The target is a Rap1a immunity protein domain-containing protein from Novosphingobium: MIVPVLAAALALTGLPKADEDDLRCLAYLSVATGKVQGDQRRKAEAGALYYLGRIESRSPQLDIGAQLEAILHAPGYGPETYQEDKARCHIQMDPLAARFEQWRGRYEGGK

The starting binder is a nanobody: ELQLVESGGGLVQAGGSLTVSCAASGFSYDSPFMHWSRQAPGKERELVATIVGSRLIEYADTVKGRFTISRDNAKNTLYLQMNSLKPEDTAMYYCARDRGIIFARYYWGQGTQVTVSG

Computed backbone of the complex, before any changes:
């Protein structure tokens, strides 16, 4: 995992890959919250908080706001990037949502 | 504190065109996510057009092909060009900056009224 992906990540952002990946998900979700209302918005905000927590835990001194602005303003950021991030981030989020719903089922009268 | 000031609204005949703009005042701030929303009397506020960076642009189905959102980052100004206006486009139009993924406060202007007479 050293050759082109890590070198490209270091050349572009200088961030660890884990932070870069999570920032891309936070960027995706920040855009998504602007597009939806009601329960869909609340779900997007919960996902954003999840990624914020991951980044803050790993890199508490990172200026997340500045990093998000850089991602969203990058000339390469567009519909293709948004869809790629959406797909990747939901693979990660969907199992968490399933576990949360299972936990809620226990407290709302059953499994 | 950041202020967003919409301008350019007015009365226009159906089929006409109008451009509204939104400028930040008070300090320079470049938000990657901006949008236009509108609210007609008695109706809920609806999202009309969004722009993220320079290339991620989306429109409500009701305005696609008629409205164009754009931004001038050097002037920190957001535009909405409205063509082929219909009476149902009559509303107060608001620009907004949204960095609010974490319980953040949305910033809205006071709006600019667009009235389309038919």
């Amino acid at each position: 995992m050293i050759v082109p992906v890590l070198a490209a990540a270091l050349a572009l952002t200088g961030l660890p890959k884990a932070d870069e990946d999570d920032l891309r998900c936070l960027a995706y979700l920040s855009v998504a919250t602007g597009k939806v209302q009601g329960d869909q918005r609340r779900k997007a905000e919960a996902g954003a908080l999840y990624y914020l927590g991951r980044i803050e835990s790993r890199s508490p001194q990172l200026d997340i706001g500045a990093q998000l602005e850089a991602i969203l303003h990058a000339p390469g950021y567009g519909p293709e990037t948004y869809q790629e991030d959406k797909a990747r981030c939901h693979i990660q989020m969907d199992p968490l949502a399933a576990r949360f719903e299972q936990w809620r089922g226990r407290y709302e009268g059953g499994k | 504190e950041l202020q967003l000031v919409e301008s350019g609204g007015g009365l226009v005949q159906a089929g006409g065109s109008l451009t509204v703009s939104c400028a930040a005042s008070g300090f320079s701030y470049d938000s990657p996510f901006m949008h236009w929303s509108r609210q007609a009397p008695g109706k809920e506020r609806e999202l009309v057009a969004t722009i993220v960076g320079s290339r991620l642009i989306e429109y409500a189905d009701t305005v696609k092909g008629r409205f164009t959102i754009s931004r001038d980052n050097a002037k920190n100004t957001l535009y909405l060009q409205m063509n082929s206006l219909k009476p149902e486009d009559t509303a107060m139009y608001y620009c907004a900056r949204d960095r609010g993924i974490i319980f953040a406060r949305y910033y809205w202007g006071q709006g600019t009224q667009v009235t389309v007479s038919g």

The site is mostly helical. It includes the target's Ser30 to Lys35, hydrophobic side chains such as Val31, Leu52 and Leu72, and a loop from Pro75 to Gly78 that leads to Glu80. The nanobody's CDR1 lies near the target's His73, CDR2 reaches from Val31 to the loop, and CDR3 meets Ser30 and Leu52. Residues are numbered sequentially along each chain, not by an antibody scheme.

All structures and binding effects here are model predictions, and experiments might show otherwise. Each design is compared with its parent, the best design so far.

Suppose G53Q/L56Y/D98N were introduced into the binder. What would happen to its binding?

Prediction: It would probably weaken. In the parent's CDR2, Gly53 grazes the target's Leu72 and His73, and Leu56 rests against Pro79 and Tyr82; Asp98 in CDR3 has no steady contact. The mutant cannot be placed reliably on the target. Larger side chains may crowd CDR2, but no single mutation can be blamed.

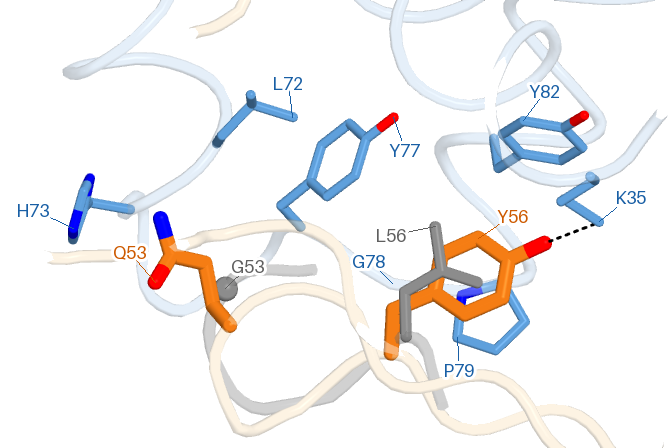
G53Q and L56Y, with old side chains in gray, new ones in orange and target residues, including Leu72, His73, Pro79 and Tyr82, in blue. The close-ups each come from a single predicted structure, whose polar contacts are dashed; only those that persist from model to model count as bonds in the text.

Suppose someone swapped in S31Y. Would that be an upgrade for binding?

Prediction: No, more of a wash, and the parent stays. Ser31 in CDR1 only brushes the target's His73, and tyrosine does the same, so the added ring appears to find nothing useful to lean on.

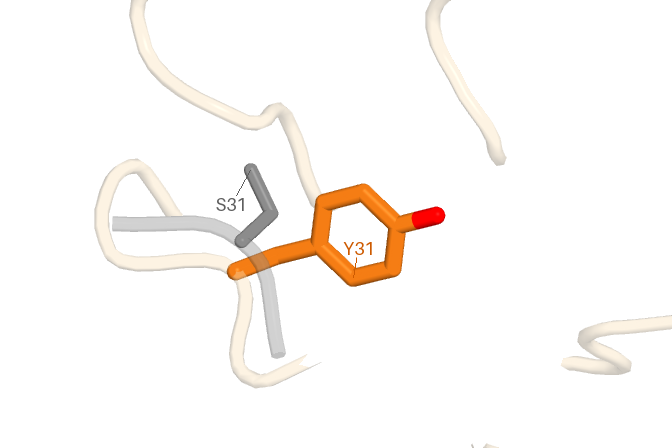
S31Y, with no target residue close enough to be drawn.

Does P32M impair binding to the target?

Prediction: Yes, binding is expected to suffer. Pro32 in CDR1 sits against the target's Glu69, Leu72 and His73, while the methionine variant has no dependable bound structure. Proline is compact and restricts the backbone, so a long, flexible replacement may cost both fit and loop shape.

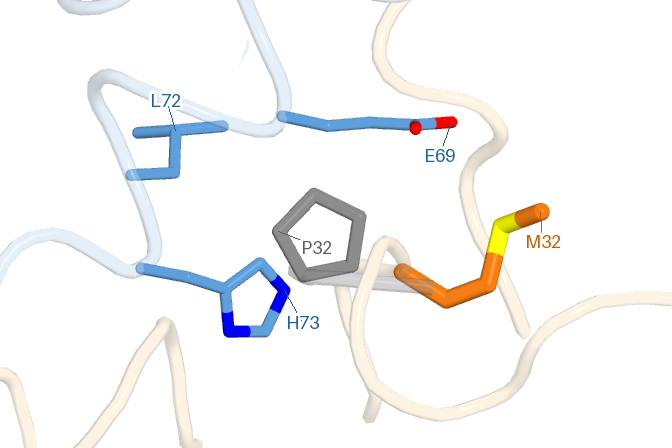
P32M beside the target's Glu69, Leu72 and His73.

What would happen to binding if the binder carried G53I?

Prediction: It would likely weaken. The binder's Gly53 lies just within reach of the target's Leu72 and His73, and with isoleucine the binding arrangement becomes uncertain. There may be too little room for a branched side chain, or CDR2 may need glycine's backbone freedom.

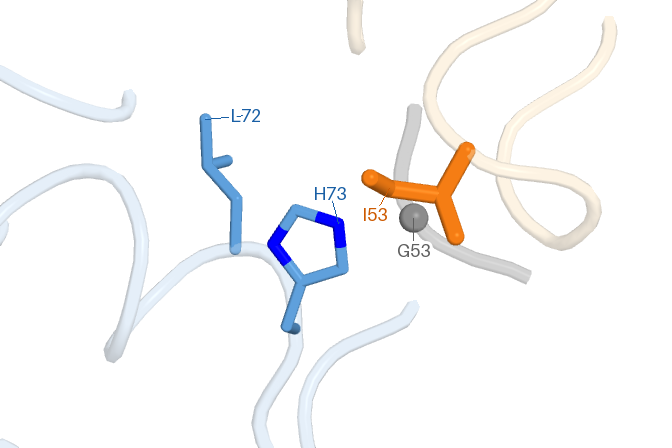
G53I with the target's Leu72 and His73.

Would swapping in F33H/L56I/I101N be an upgrade?

Prediction: No, a large downgrade is expected. The parent's Phe33 meets the target's Gly34, Leu56 meets Pro79 and Tyr82, and Ile101 meets Ser30. The mutant yields no trustworthy complex. Making two nonpolar contacts more polar while reshaping a third could loosen all three CDRs, though the individual effects cannot be separated.

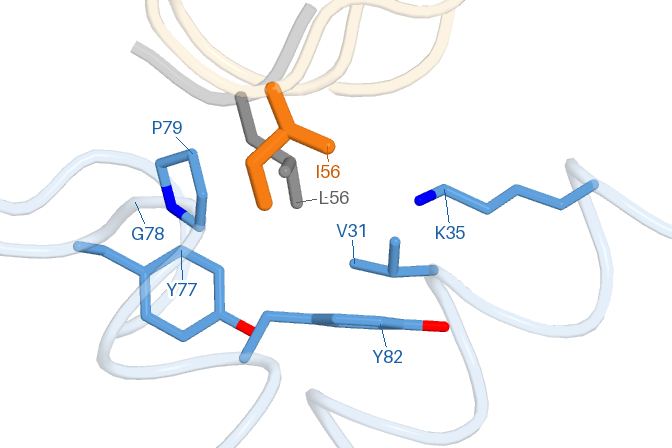
L56I among target residues including Gly78, Pro79 and Tyr82.

Does S31T impair binding?

Prediction: No; binding is likely left intact, and the parent is kept. Like serine, threonine at this CDR1 position only skims the target's His73. The binder's Asp30 loses its hydrogen bond to His73 and Pro32 loses contact with the target's Glu69, which suggests that neither interaction is essential.

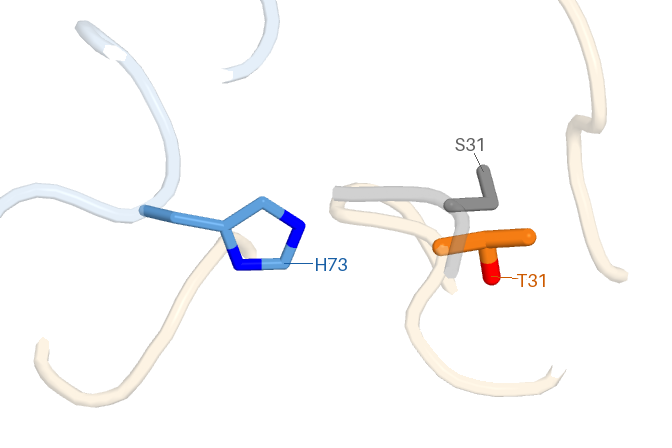
S31T next to the target's His73.

Suppose S31G/V52L/L56P were introduced. How would binding respond?

Prediction: It would probably weaken sharply. In the parent, Ser31 is peripheral, but Val52 nestles against the target's Val31 and Leu72, and Leu56 against Pro79 and Tyr82. Where the mutant would sit is unclear. Leucine could overfill position 52 and proline could distort CDR2, but this combination cannot tell those explanations apart.

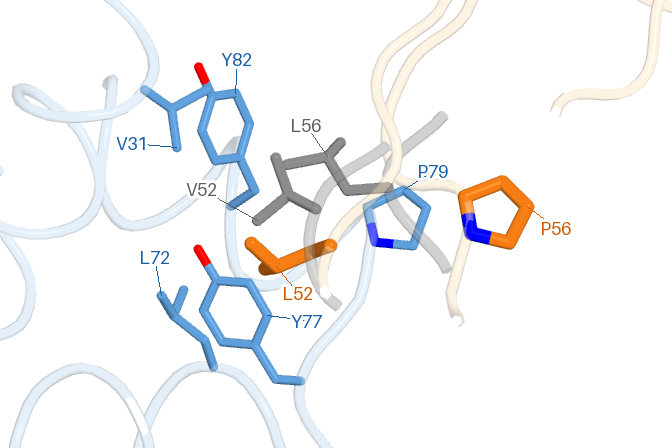
V52L and L56P with the target's Val31, Leu72, Tyr77, Pro79 and Tyr82.

Suppose someone swapped in V52L alone. Would that be an upgrade?

Prediction: No, a steep downgrade in modelled binding. The binder's Val52 fits against the target's Val31 and Leu72, and leucine leaves no reliable docking. Both residues are hydrophobic, so size or branching is the likely problem. This mutation could be enough to explain the previous design's decline.

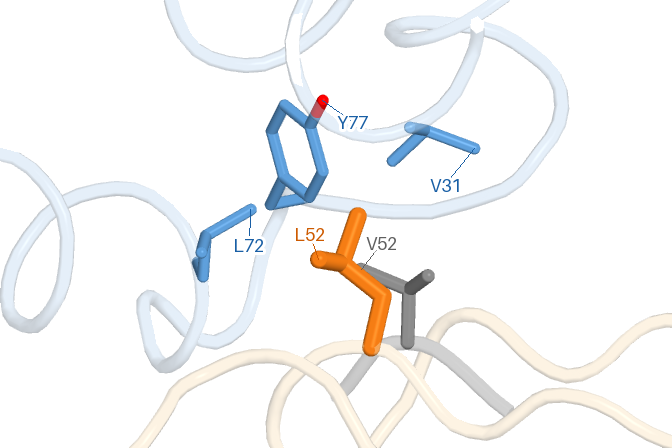
V52L facing the target's Val31, Leu72 and Tyr77.

Does D30N/F33G/V52N impair binding?

Prediction: Yes, predicted binding is impaired. The parent's Asp30 hydrogen-bonds to the target's His73, Phe33 covers Gly34, and Val52 touches Val31 and Leu72. The new contacts cannot be read with confidence. Removing a ring and putting a polar amide against hydrophobic residues are both plausible costs.

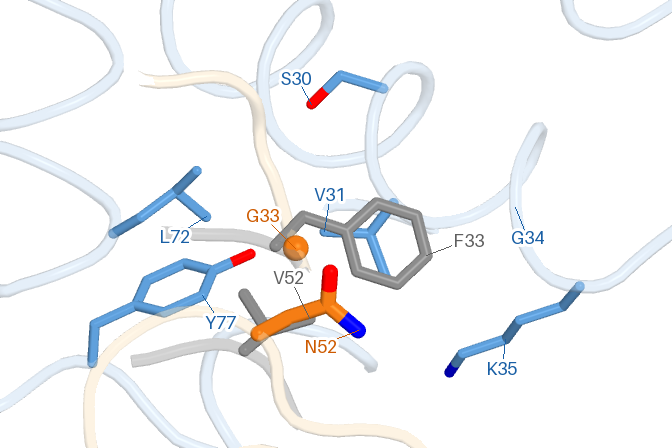
F33G and V52N near target residues including Val31, Gly34 and Leu72.

Suppose S54R were introduced into the binder. What would happen to its binding?

Prediction: It would likely improve. Ser54 in CDR2 has no steady partner, whereas arginine reaches far enough to hydrogen-bond to the backbone of the target's His73 and lie against Pro75. That reach seems to outweigh losses elsewhere: the binder's Asp30 gives up its bond to His73, and Pro32 and Val52 lose touch with the target's Glu69 and Leu72, respectively. This design becomes the parent.

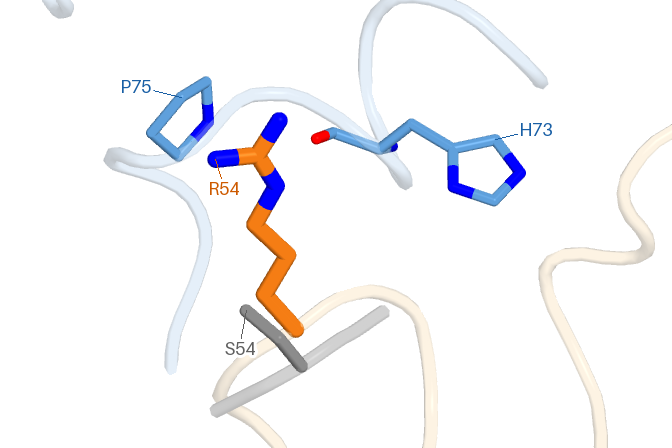
S54R with the target's His73 and Pro75.

Would R55F be an upgrade on this parent?

Prediction: No, probably a severe downgrade. Arg55 in CDR2 hydrogen-bonds to the backbone of the target's Gly76, lies along Gly78 and forms a salt bridge with Glu80. The phenylalanine variant has no clear bound position. Its rigid ring makes neither polar interaction and may also fit this loop poorly.

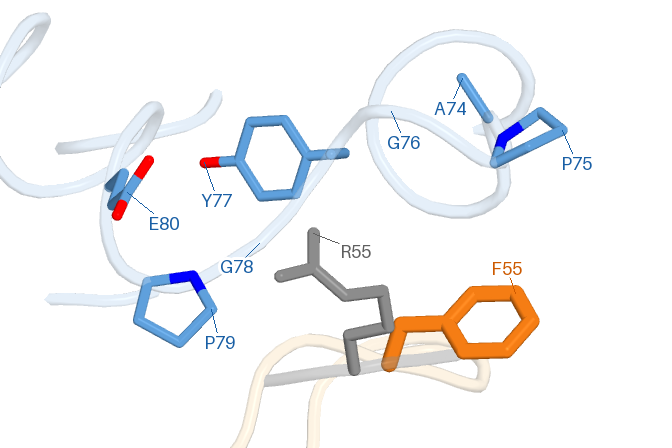
R55F beside the target's Ala74 through Glu80.

Does F33I impair binding?

Prediction: No, it is expected to improve binding. In the current parent, Phe33 of CDR1 contacts the target's Ser30, Val31 and Leu72, and isoleucine keeps the latter two. The binder's Pro32 regains Glu69, Val52 regains Leu72 and framework Leu47 meets Lys35, although Arg54 loses its hydrogen bond and Leu56 a contact with Val31. The smaller hydrophobic residue may let its neighbours settle closer. F33I is carried forward with S54R.

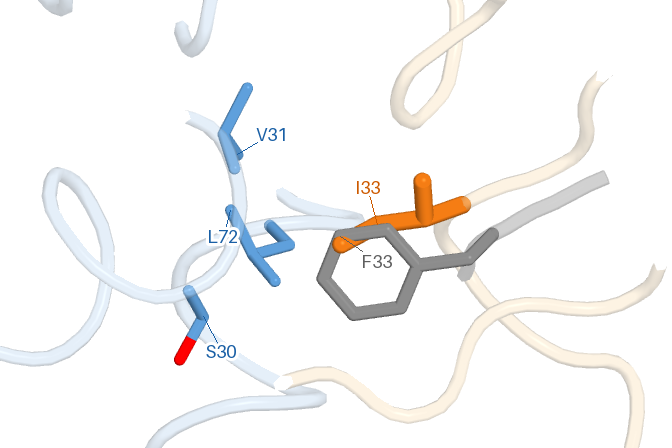
F33I with the target's Ser30, Val31 and Leu72.

Suppose D98V/G100D/Y106F were introduced. What would become of binding?

Prediction: It would likely improve a great deal. In the parent's CDR3, Asp98 and Gly100 only graze the target's Gly34 and Ser30, and Tyr106 has no steady contact. Afterwards Phe106 rests on Gly34, where the lack of a side chain leaves room for a ring, while Val98 and Asp100 have no steady partners.

Elsewhere, the binder's Tyr29 now touches and hydrogen-bonds to the target's Glu69, and framework Arg45 gains a backbone hydrogen bond to Gln37. The binder's Pro32 and Glu58 lose their packing against Glu69 and Lys35. These scattered changes suggest a small shift in how the nanobody sits, but no one mutation can take the credit. All three join the parent.

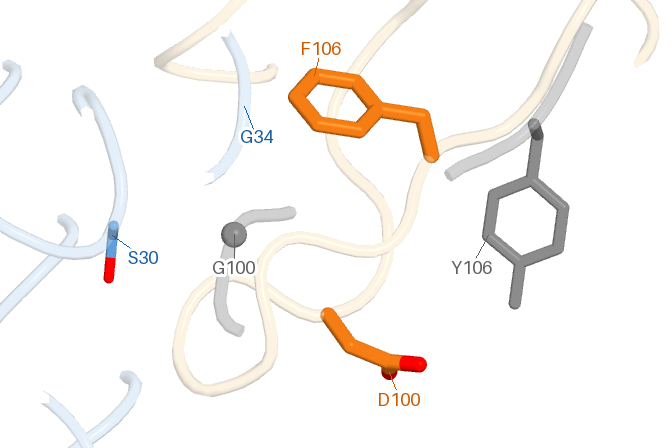
G100D and Y106F with the target's Ser30 and Gly34.

Suppose someone swapped in V52R. Would that be an upgrade?

Prediction: No, a major downgrade is predicted. The binder's Val52 sits against the target's Val31 and Leu72, and no convincing complex emerges with arginine. A long, charged side chain is probably mismatched in both size and polarity at a spot that does not even accept leucine.

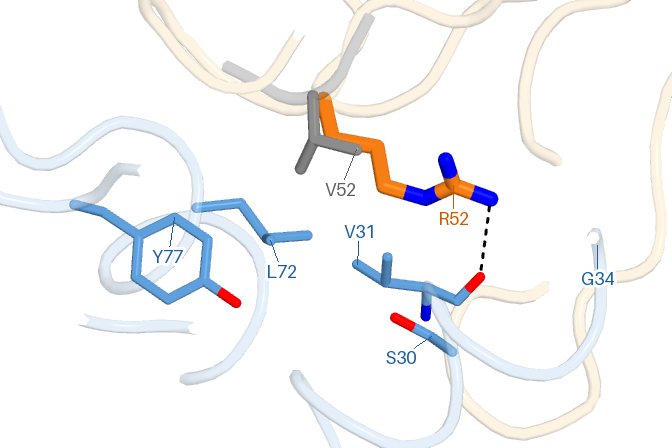
V52R among the target's Ser30, Val31, Gly34, Leu72 and Tyr77.

Does I33W impair binding?

Prediction: No; computed binding stays about level. Tryptophan keeps isoleucine's contacts with the target's Ser30 and Val31 and trades Leu72 for Gly34. The binder's Ile102 gains a backbone hydrogen bond to Ser30 and exchanges the target's Ile64 for Leu68, while framework Arg45 and Leu47 lose their contacts. Gains and losses seem to cancel, and the parent keeps Ile33.

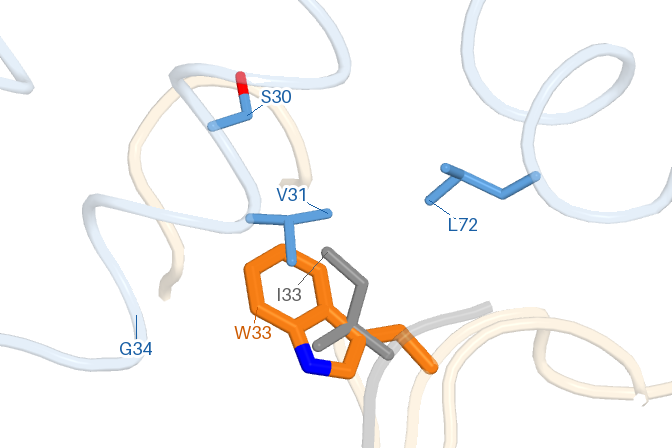
I33W with the target's Ser30, Val31, Gly34 and Leu72.

What would happen to binding if R55L were introduced?

Prediction: Probably little change at all, so Arg55 stays. Leucine gives up the hydrogen bond to the target's Gly76 and the salt bridge with Glu80, and instead lies against Gly76 and Tyr77. The binder's Val52 also reaches Tyr77, while Arg54, Ile101 and Ala104 lose some packing. Nonpolar contact can apparently replace the charge here. Phenylalanine's poor showing may therefore reflect its shape, though it is assessed in a different parent.

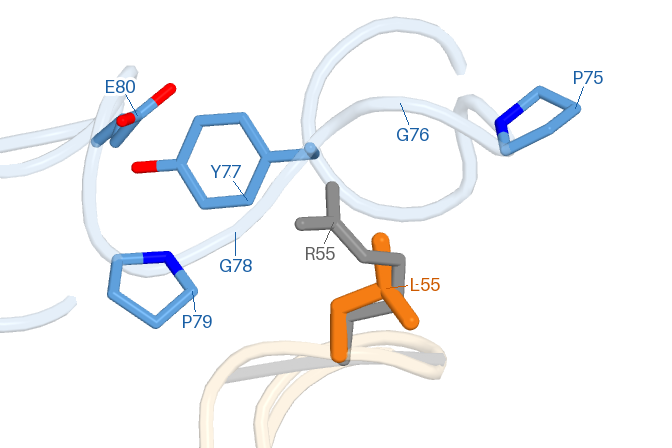
R55L beside the target's Pro75 through Glu80.

Would swapping in I33F now be an upgrade?

Prediction: No, most likely a wash, and Ile33 remains. Phenylalanine touches the target's Val31 and Gly34, where isoleucine touches Ser30, Val31 and Leu72. The target's Glu69 loses the binder's Tyr29 and Ile101 but regains Pro32, and CDR3 adds contacts with Ser30. Isoleucine's earlier advantage thus seems to depend on its surroundings, which now include the altered CDR3.

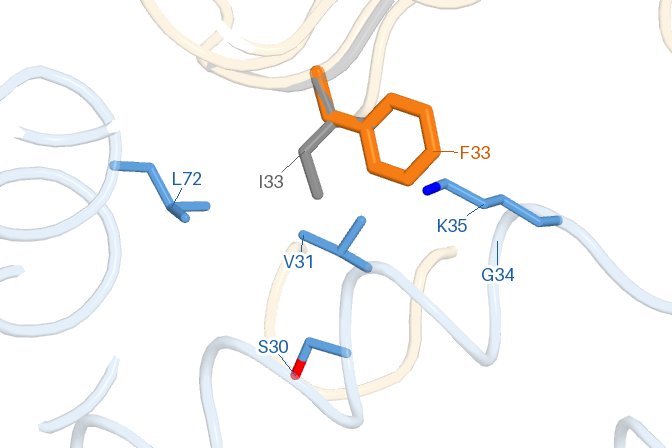
I33F with the target's Ser30, Val31, Gly34, Lys35 and Leu72.

Does A104Y impair binding of this binder to the target?

Prediction: Yes, binding is likely impaired. Ala104 in CDR3 fits against the target's Ser30 and Thr33 and makes a backbone hydrogen bond to Arg41. Tyrosine keeps the packing but loses that bond. The binder's Ile33 also parts from Ser30, and Ile101 loses its backbone bond to Ser30 and its contact with Leu72. The bulky ring probably nudges the loop out of place.

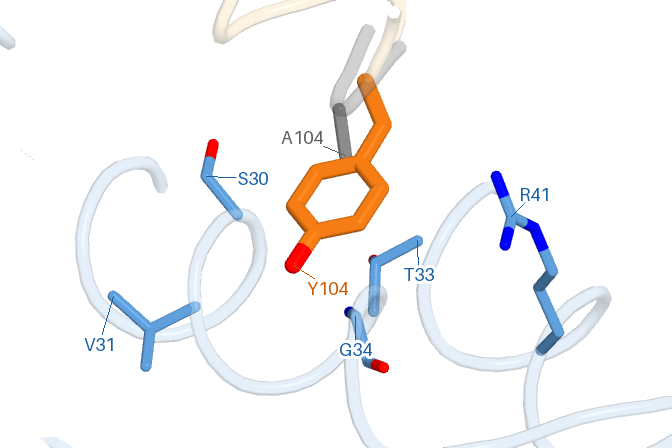
A104Y with the target's Ser30, Val31, Thr33, Gly34 and Arg41.

The best design overall carries F33I/S54R/D98V/G100D/Y106F and is predicted to bind far better than the start, with a confidently modelled interface. Its sequence is: ELQLVESGGGLVQAGGSLTVSCAASGFSYDSPIMHWSRQAPGKERELVATIVGRRLIEYADTVKGRFTISRDNAKNTLYLQMNSLKPEDTAMYYCARVRDIIFARFYWGQGTQVTVSG

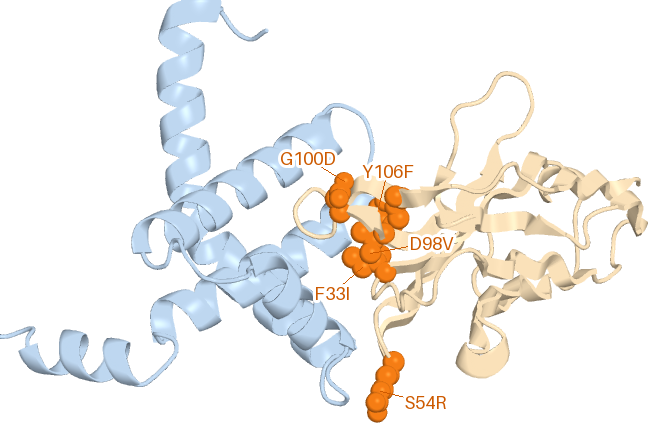
The whole final complex, with the target in pale blue, the binder in pale orange and side chains that differ from the start as orange spheres.

What, then, does this target want from a binder? The predictions favor closely fitted hydrophobic residues against its Val31 and Leu72. The binder's Val52 is the clearest case, with both leucine and arginine strongly disfavored. Nearby, the predictions favor keeping Pro32 and Gly53. Position 33 is more forgiving: isoleucine, phenylalanine and tryptophan fare alike alongside the final CDR3.

At the target's Pro75 to Tyr82, they favor the long reach of Arg54, with arginine or leucine at binder position 55 and phenylalanine best avoided there. The binder's Leu56 covers Pro79 and Tyr82, though it is never changed alone. Polar links complete the modelled interface, including the binder's Tyr29 to the target's Glu69 and Glu58 to Lys35, while position 31 offers little with the residues tried.

In CDR3, the predictions favor Val98, Asp100 and Phe106 as a set. The binder's Ile101 and Ile102 supply hydrophobic contact with the target's Leu52, Ile64, Leu68 and Leu72, and a small residue at 104 appears to preserve the loop's backbone hydrogen bonds to Ser30 and Arg41. Above all, the predictions favor avoiding extra bulk at binder positions 32, 52, 53 and 104.